# Designing a minibinder against RsfS

The target is the ribosomal silencing factor RsfS from Clostridiaceae.

Target sequence: MINNTMETVKIIIKAIDEKKGLDIRILDINNVSNIADFFIIAHGKSTRQVKAIADEIEKSLKEKAVLLGHKEGYRDGKWILLDYIDVVVHVFTEDERAFYGVERVWKDAKDICLDNF

Starting binder sequence: PPDLEEALELFRKIRRKYRAGEDYREDFRRLIELVAEHPEFRPQFMLLLATLSLEDAKEFMEELDERERRRR

Modelled complex:
């Protein structure tokens, strides 16, 4: 079992990269609550790739005895949420990420999240 | 900033009520209203709400988009 939230983040990033996940963003939200320490956001080009990214994250963290608390959206594969308690991973398809305007509004909201750290 | 702190407190109240099986719809509406005034808050609160319910996060964004369309 790993004892460090940052090690969990590093494993997740490596898993996303392994499956060619794109535009990885990490939000440090530690200062804002006891909700989570980090959000990790990435996308894939297809629902198949998004599911593959999620599967690799689960596999990699299971090997380190890091328990998944909650998973949503896997069936559709357009927006998969993996809740690892202190770290929450959001994997979108490229189209779903664009539909919610995450890239555009994210740029506008970046200072709020980053400045809190 | 005070408005961000207010939005976070609303989210914490929603989370507490959601986990207790209580009615959080009034607080949810208030959060939408506050974030409508602060577009820079949208992605953070969309992602936070998704930790409780992906459907609520989608509804949140749809309501915000609807309000934006009405303003033109």
């Amino acid at each position: 079992m790993i004892n460090n939230t940052m090690e969990t983040v590093k494993i997740i990033i490596k898993a996303i990269d392994e499956k060619k996940g794109l535009d990885i963003r990490i939000l440090d939200i530690n200062n804002v609550s006891n909700i989570a320490d980090f959000f990790i956001i990435a996308h894939g080009k297809s629902t198949r790739q998004v599911k593959a990214i999620a599967d690799e994250i689960e596999k990699s963290l299971k090997e380190k005895a890091v328990l998944l608390g909650h998973k949503e959206g896997y069936r559709d594969g357009k927006w998969i949420l993996l809740d690892y308690i202190d770290v929450v991973v959001h994997v979108f398809t490229e189209d779903e990420r664009a539909f919610y305007g995450v890239e555009r509004v994210w740029k506008d909201a970046k200072d709020i999240c980053l400045d809190n750290f | 900033p005070p408005d961000l702190e207010e939005a976070l407190e609303l989210f914490r109240k929603i989370r507490r009520k959601y986990r207790a099986g209580e009615d959080y719809r009034e607080d949810f509406r208030r959060l939408i209203e506050l974030v409508a005034e602060h577009p820079e808050f949208r992605p953070q609160f969309m992602l936070l709400l998704a930790t409780l319910s992906l459907e609520d996060a989608k509804e949140f964004m749809e309501e915000l988009d609807e309000r934006e369309r009405r303003r033109r």

Every structure and effect described here is a computer prediction, and none has been confirmed by experiment.

## The first turns of the binder's helix 3

Problem: The binder's Gln44 grazes the target's Val32 and Phe39. What happens if we mutate Gln44 to Lys?

Solution: The mutation is predicted to be harmless, and the starting design remains the current lead. Lys44 only brushes the target's Val32 and Val105, although the binder's Leu47 gains contact with Val105. One long polar side chain probably suits these greasy surroundings no better than another.

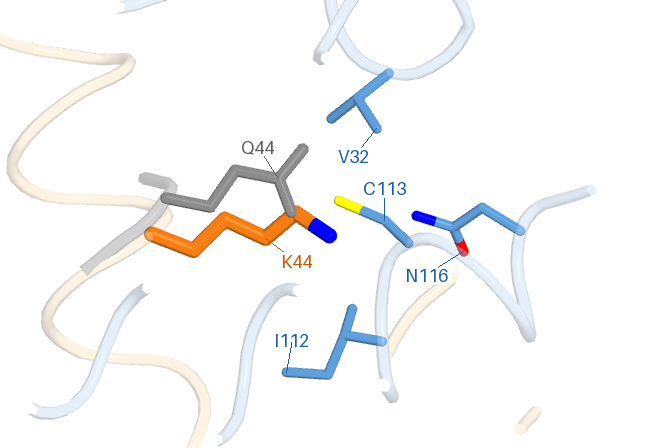
Gln44 to Lys near the target's Val32 and Ile112, with the old side chain gray, the new one orange and target residues blue. These views use one predicted model apiece and draw its polar contacts as dashes; some don't hold up in repeat predictions, and the text doesn't count them.

Problem: The binder's Pro43 rests on Val105, in a target helix. How does Pro43 to Leu fare?

Solution: This too is predicted to be harmless, and the lead is unchanged. Leucine keeps the contact and reaches the target's Trp106, but touching more surface brings no evident gain.

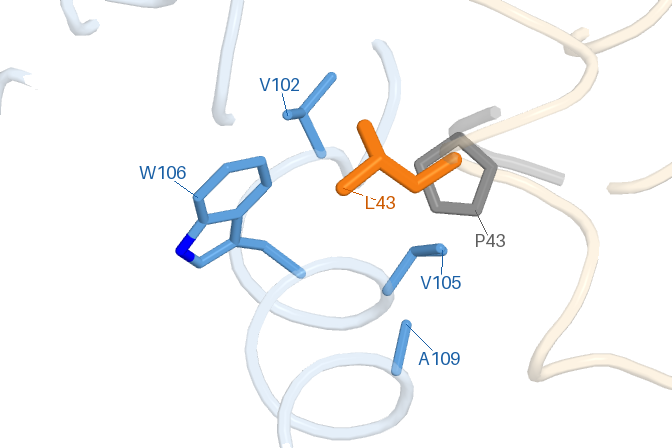
Pro43 to Leu beside the target's Val102, Val105 and Trp106.

Problem: The binder's Arg42 has no lasting contact with the target. What does Arg42 to Lys do?

Solution: The swap is predicted to make no real difference and is not kept. Lysine also stays clear of the target and preserves the positive charge.

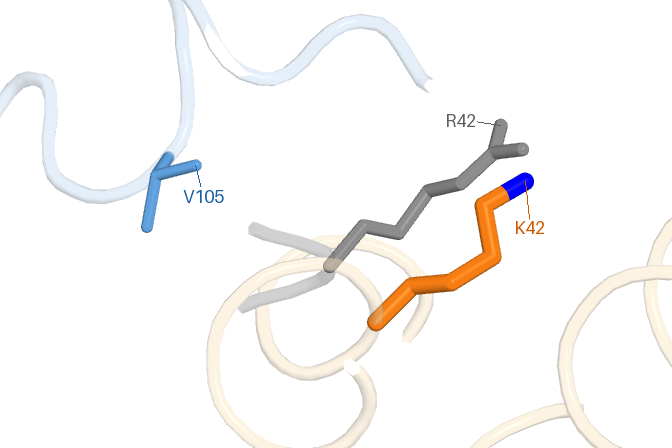
Arg42 to Lys, shown with the target's Val105.

Problem: Return to Gln44, at the fringe of the target's Val32 and Phe39. What about Gln44 to Met?

Solution: The mutation is predicted to be helpful, and this mutant becomes the current lead. Met44 settles against Ile29 and Val32 in a target loop. A flexible, nonpolar chain probably matches these residues better than glutamine or lysine does.

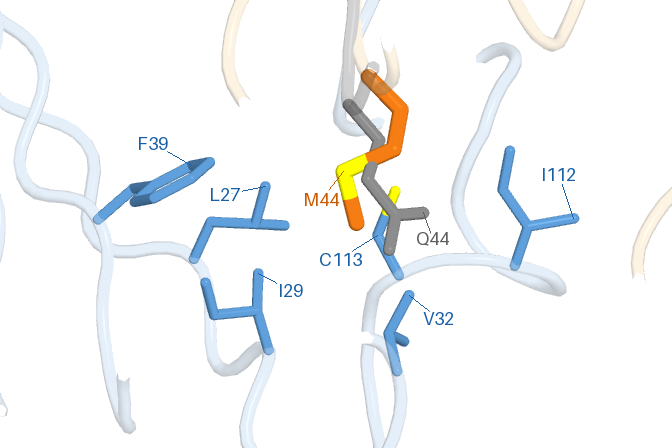
Gln44 to Met among the target's Ile29, Val32, Phe39 and Ile112.

## Helix 3 and its neighbors

Problem: The binder's Leu47 lies on Phe39 and His90 of the target's sheet. What follows from Leu47 to Gln?

Solution: It is predicted to be harmful, so leucine stays. Glutamine keeps both contacts and adds the target's Ile41 and Trp106. The binder's Arg42 and Pro43 also gain contacts, while its Met46 loses the target's Tyr100. Burying a polar amide in this largely hydrophobic patch probably costs more than the additions return.

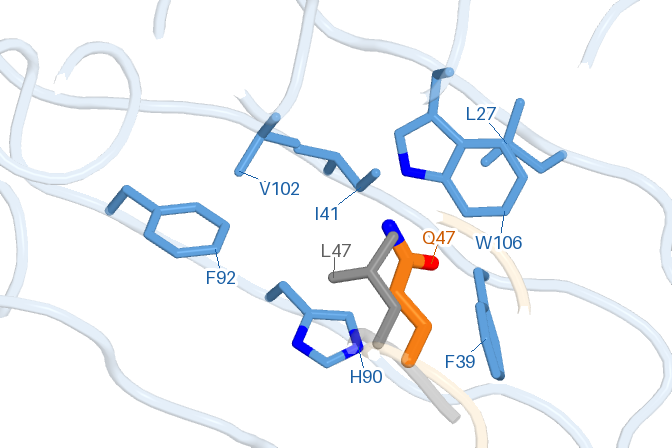
Leu47 to Gln near the target's Phe39, Ile41, His90 and Trp106.

Problem: In the binder, Arg15 leans on the target's Ile35, Phe41 has no steady partner, and Ala57 skims the target's Trp79. What if we combine Arg15 to Gln, Phe41 to Gln and Ala57 to Arg?

Solution: The combination is predicted to be very harmful and is dropped. No reliable binding arrangement emerges. Arginine might crowd Trp79, but the mutations cannot be judged separately.

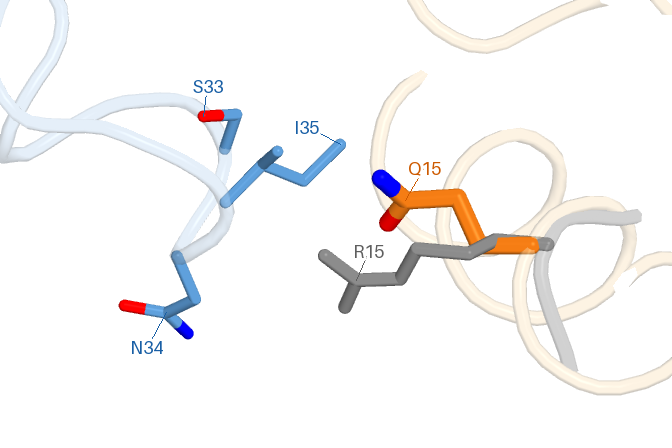
Arg15 to Gln, overlaid on the lead's pose, by the target's Ser33, Asn34 and Ile35.

Problem: The binder still has Pro43 against the target's Val105. How does Pro43 to Ala compare?

Solution: Alanine is predicted to be helpful and joins the lead. It makes only light contact with the target's Gly101, Val102 and Val105, so contacts alone do not explain the gain. Since leucine brought no benefit, the advantage may lie in being both small and well suited to a helix.

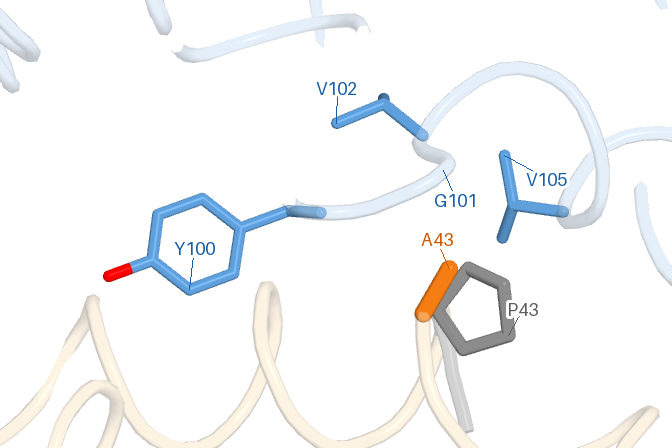
Pro43 to Ala next to the target's Gly101, Val102 and Val105.

Problem: In the new lead, Ala43 lightly touches the target's Gly101, Val102 and Val105, Met44 grazes its Val32, Val105 and Asp108, and Met46 lies against its Trp79 and Tyr100. What comes of Ala43 to Val, Met44 to Phe and Met46 to Trp?

Solution: Together they are predicted to be strongly harmful, and the lead stands. The binder has no dependable placement. All three side chains grow, which may overfill this face of the helix.

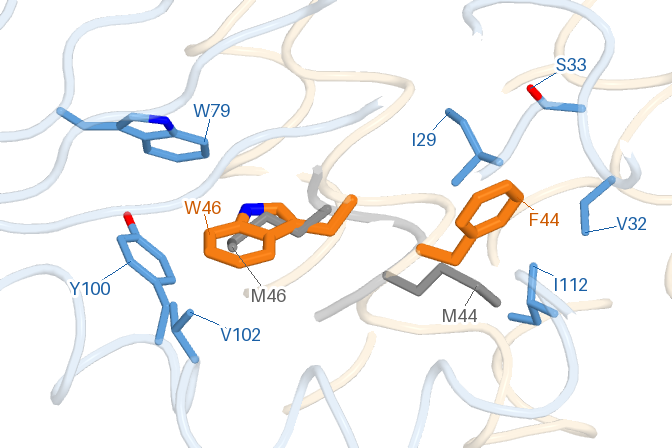
Met44 to Phe and Met46 to Trp, with the target's Val32, Trp79 and Tyr100.

Problem: The binder's Phe11, Leu48 and Lys58 rest on the target's Ile35, Phe39 and Trp79, respectively. What about Phe11 to Tyr, Leu48 to Asp and Lys58 to Tyr?

Solution: This set is predicted to be very harmful and is discarded. The modelled complex is too uncertain to read. A charged aspartate against Phe39 is a plausible culprit, though it is never tried alone.

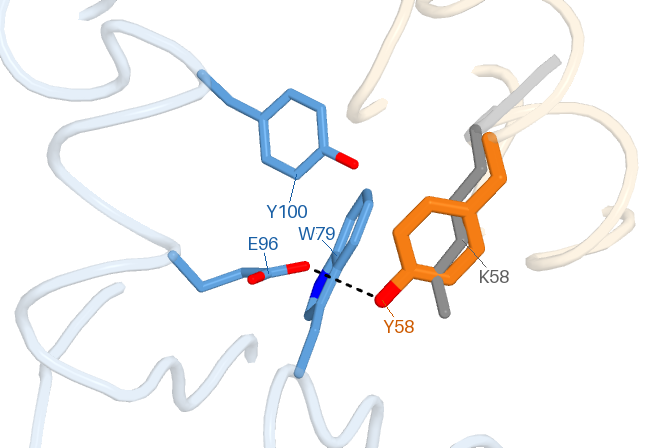
Lys58 to Tyr near the target's Trp79, Glu96 and Tyr100.

## The far end of helix 3 and helix 1

Problem: The binder's Thr51 sits on Phe39 and Val88 in the target's sheet. What is the effect of Thr51 to Phe?

Solution: This single mutation is predicted to be severely harmful and is not kept. The ring retains the target's Val88 but loses Phe39, meeting Ile35 and the charged Asp83 instead. It is probably too large for the space threonine fills.

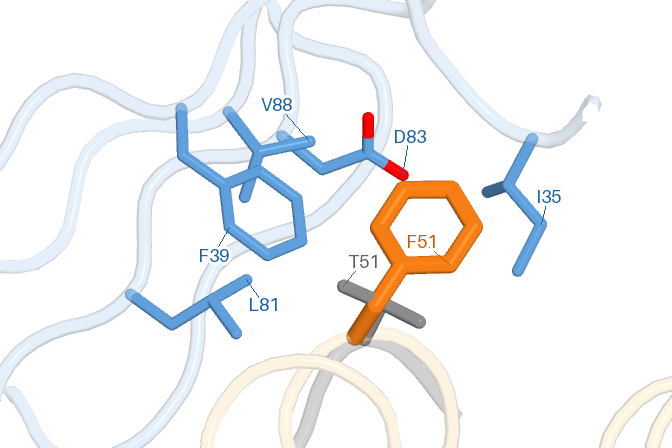
Thr51 to Phe amid the target's Ile35, Phe39, Asp83 and Val88.

Problem: Thr51 still contacts the target's Phe39 and Val88. In helix 1, Arg12 brushes the target's Val32 and Asn34, and Lys13 has no regular partner. How do Arg12 to Glu, Lys13 to Glu and Thr51 to Val fare?

Solution: The mutant is predicted to be helpful, and all three mutations enter the lead. Glu12 hydrogen-bonds to the target's Ser33, while Glu13 stays out of contact. Val51 keeps threonine's partners and adds the target's Ile35. Valine offers threonine's shape without the hydroxyl, which plausibly suits this greasy spot, but the credit belongs to the set.

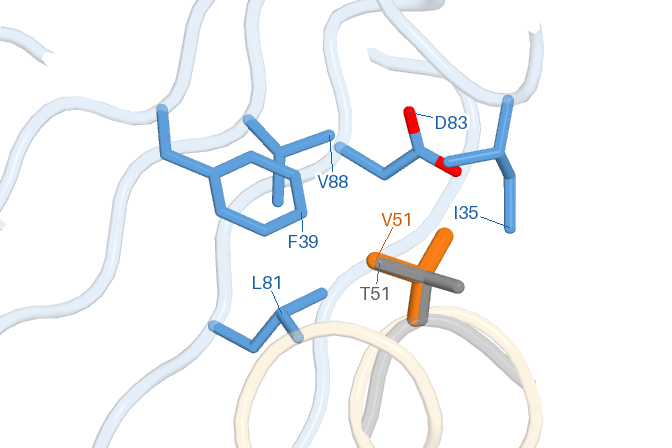
Thr51 to Val with the target's Ile35, Phe39 and Val88.

Problem: The binder's Met44 now skims the target's Val105, and Leu47 covers its Phe39 and His90. Leu54, in helix 4, touches the target's Trp79 and Glu72, with a backbone hydrogen bond to the latter. What of Met44 to Tyr, Leu47 to Pro and Leu54 to Ile?

Solution: The trio is predicted to be highly harmful and is set aside. No trustworthy pose results. Proline in mid-helix may disrupt helix 3, though the other mutations could contribute.

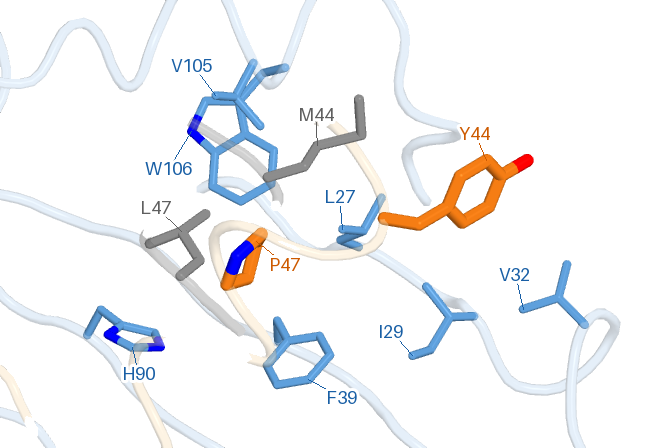
Leu47 to Pro and Met44 to Tyr by the target's Phe39, His90 and Val105.

Problem: The binder's Glu12 bonds to the target's Ser33, Met46 meets its Trp79 and Tyr100, and Leu52 grazes its Ile35 and Glu72. What happens with Glu12 to Ile, Met46 to Phe and Leu52 to Val?

Solution: These are predicted to be very harmful, leaving the lead as it is. The binder's position becomes uncertain. Isoleucine's side chain cannot hydrogen-bond, and phenylalanine is stiffer than methionine; either could matter.

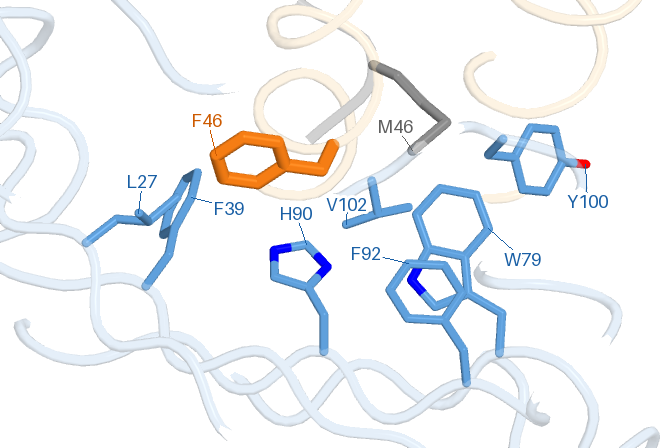
Met46 to Phe, overlaid on the lead's pose, near the target's Trp79, Phe92 and Tyr100.

## Helix 1 and the rim of the interface

Problem: The binder's Leu4 has no steady target contact, Glu12 bonds to the target's Ser33, and Arg15 bonds to its Asn34 while leaning on Ile35. What about Leu4 to Ser, Glu12 to Gln and Arg15 to Leu?

Solution: This mutant is also predicted to be strongly harmful and is dropped. It yields no credible docking. Leucine cannot replace arginine's side-chain hydrogen bonding, so a weaker hold on this target loop is one possible reason.

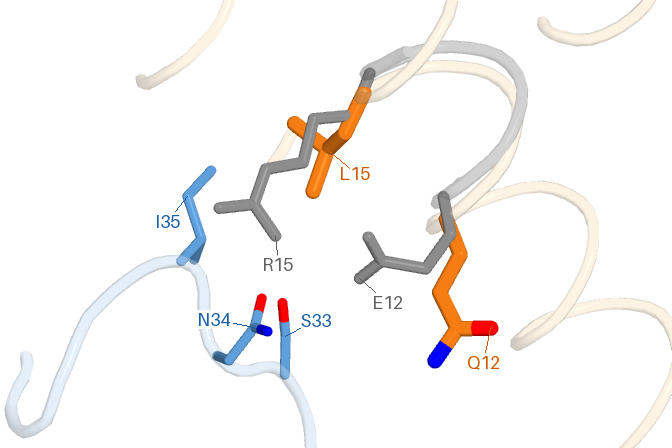
Arg15 to Leu and Glu12 to Gln, overlaid on the lead's pose, beside the target's Ser33, Asn34 and Ile35.

Problem: The binder's Leu4 stays clear of the target, Leu8 rests on the target's Val32, and Asp65, in helix 4, brushes its Phe99. What results from Leu4 to Tyr, Leu8 to Phe and Asp65 to Ile?

Solution: The changes are predicted to be very harmful and are not adopted. The binder shifts, and none of the new residues holds a steady target contact. The larger rings may disturb how helix 1 sits.

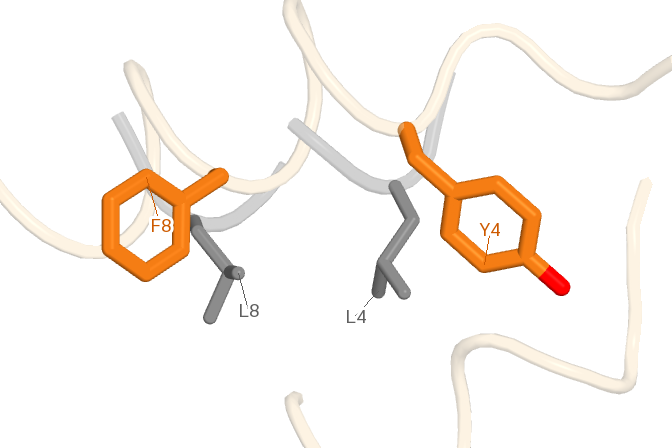
Leu4 to Tyr and Leu8 to Phe, with the earlier binder overlaid on the mutant's pose and no target residue close enough to draw.

Problem: The binder's Asp27 in helix 2, Phe41 in helix 3 and Asp56 in helix 4 all lack steady target contacts. What do Asp27 to Glu, Phe41 to Tyr and Asp56 to Ile do?

Solution: They are predicted to be helpful, and the mutant becomes the current lead. Tyr41 hydrogen-bonds to the target's Asp111 and lies against Ile112, while Glu27 and Ile56 remain out of contact. The binder's Pro1 and Leu4 also reach Asp111, and its Glu40 meets the target's Ala109. Tyrosine's hydroxyl may anchor this loop, though its effect is not isolated.

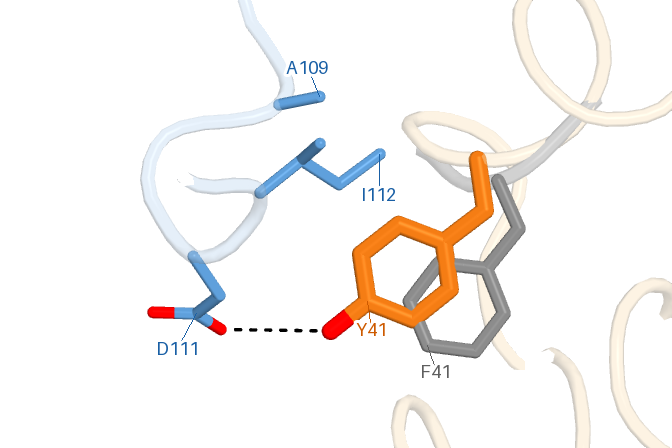
Phe41 to Tyr beside the target's Ala109, Asp111 and Ile112.

Problem: The binder's Glu12 bonds to the target's Ser33, and Glu40 touches its Asp108 and Ala109. Leu54 meets the target's Glu72 and Trp79. How do Glu12 to Arg, Glu40 to Asp and Leu54 to Ile compare?

Solution: The set is predicted to be harmful, so the lead is retained. Arg12 loses the bond and merely grazes the target's Asn34, the shorter Asp40 loses Ala109, and Met44 leaves the target's Val105. Ile54 preserves leucine's contacts, including the backbone bond, so the losses elsewhere seem the likelier cause.

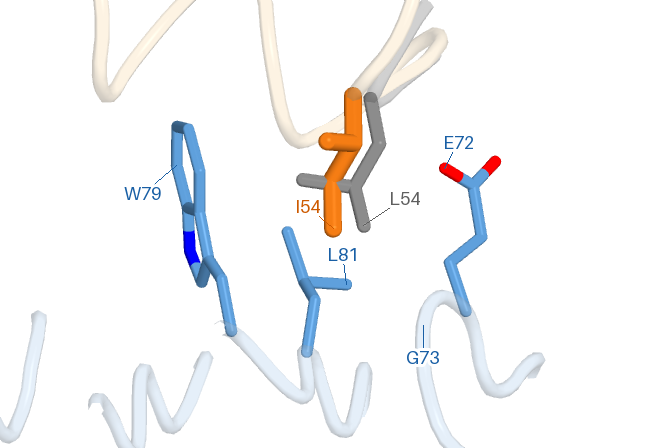
Leu54 to Ile near the target's Glu72, Trp79 and Leu81.

## The whole interface

The best design carries Arg12 to Glu, Lys13 to Glu, Asp27 to Glu, Phe41 to Tyr, Pro43 to Ala, Gln44 to Met, Thr51 to Val and Asp56 to Ile. It is predicted to be far better than the start, with a confidently modelled interface.

Final binder sequence: PPDLEEALELFEEIRRKYRAGEDYREEFRRLIELVAEHPEYRAMFMLLLAVLSLEIAKEFMEELDERERRRR

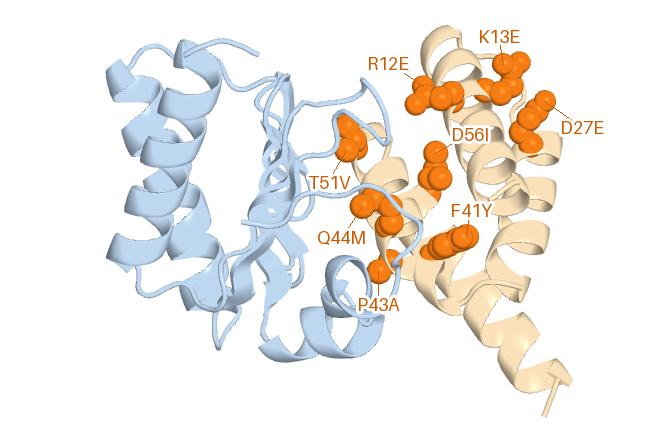
The final complex, with the target pale blue, the binder pale orange and side chains that differ from the start as orange spheres.

The predictions favor a nonpolar core of modest size on helix 3. The binder's Leu47, Leu48 and Val51 cover the target's sheet around Phe39. Position 43 does best with alanine and position 44 with flexible methionine, which in the final model meets the target's Val105, Ile112 and Leu114. The binder's Met46, Ala50, Leu54, Ala57 and Lys58 surround the target's Trp79, while Met46 and Met61 meet its Tyr100.

At the rim, the favored design pairs hydrophobic contacts with hydrogen bonds. The binder's Leu8 and Phe11 rest on the target's Val32 and Ile35, while its Glu12, Arg15 and Tyr41 bond to the target's Ser33, Asn34 and Asp111, respectively. These preferences are less certain, because they come from combined mutations.

The predictions argue most clearly against a polar amide at binder position 47 and a large ring at 51. More tentatively, they disfavor aromatic bulk at 44 and 46, a charge at 48, proline in the middle of helix 3, and giving up helix 1's hydrogen bonds to the target.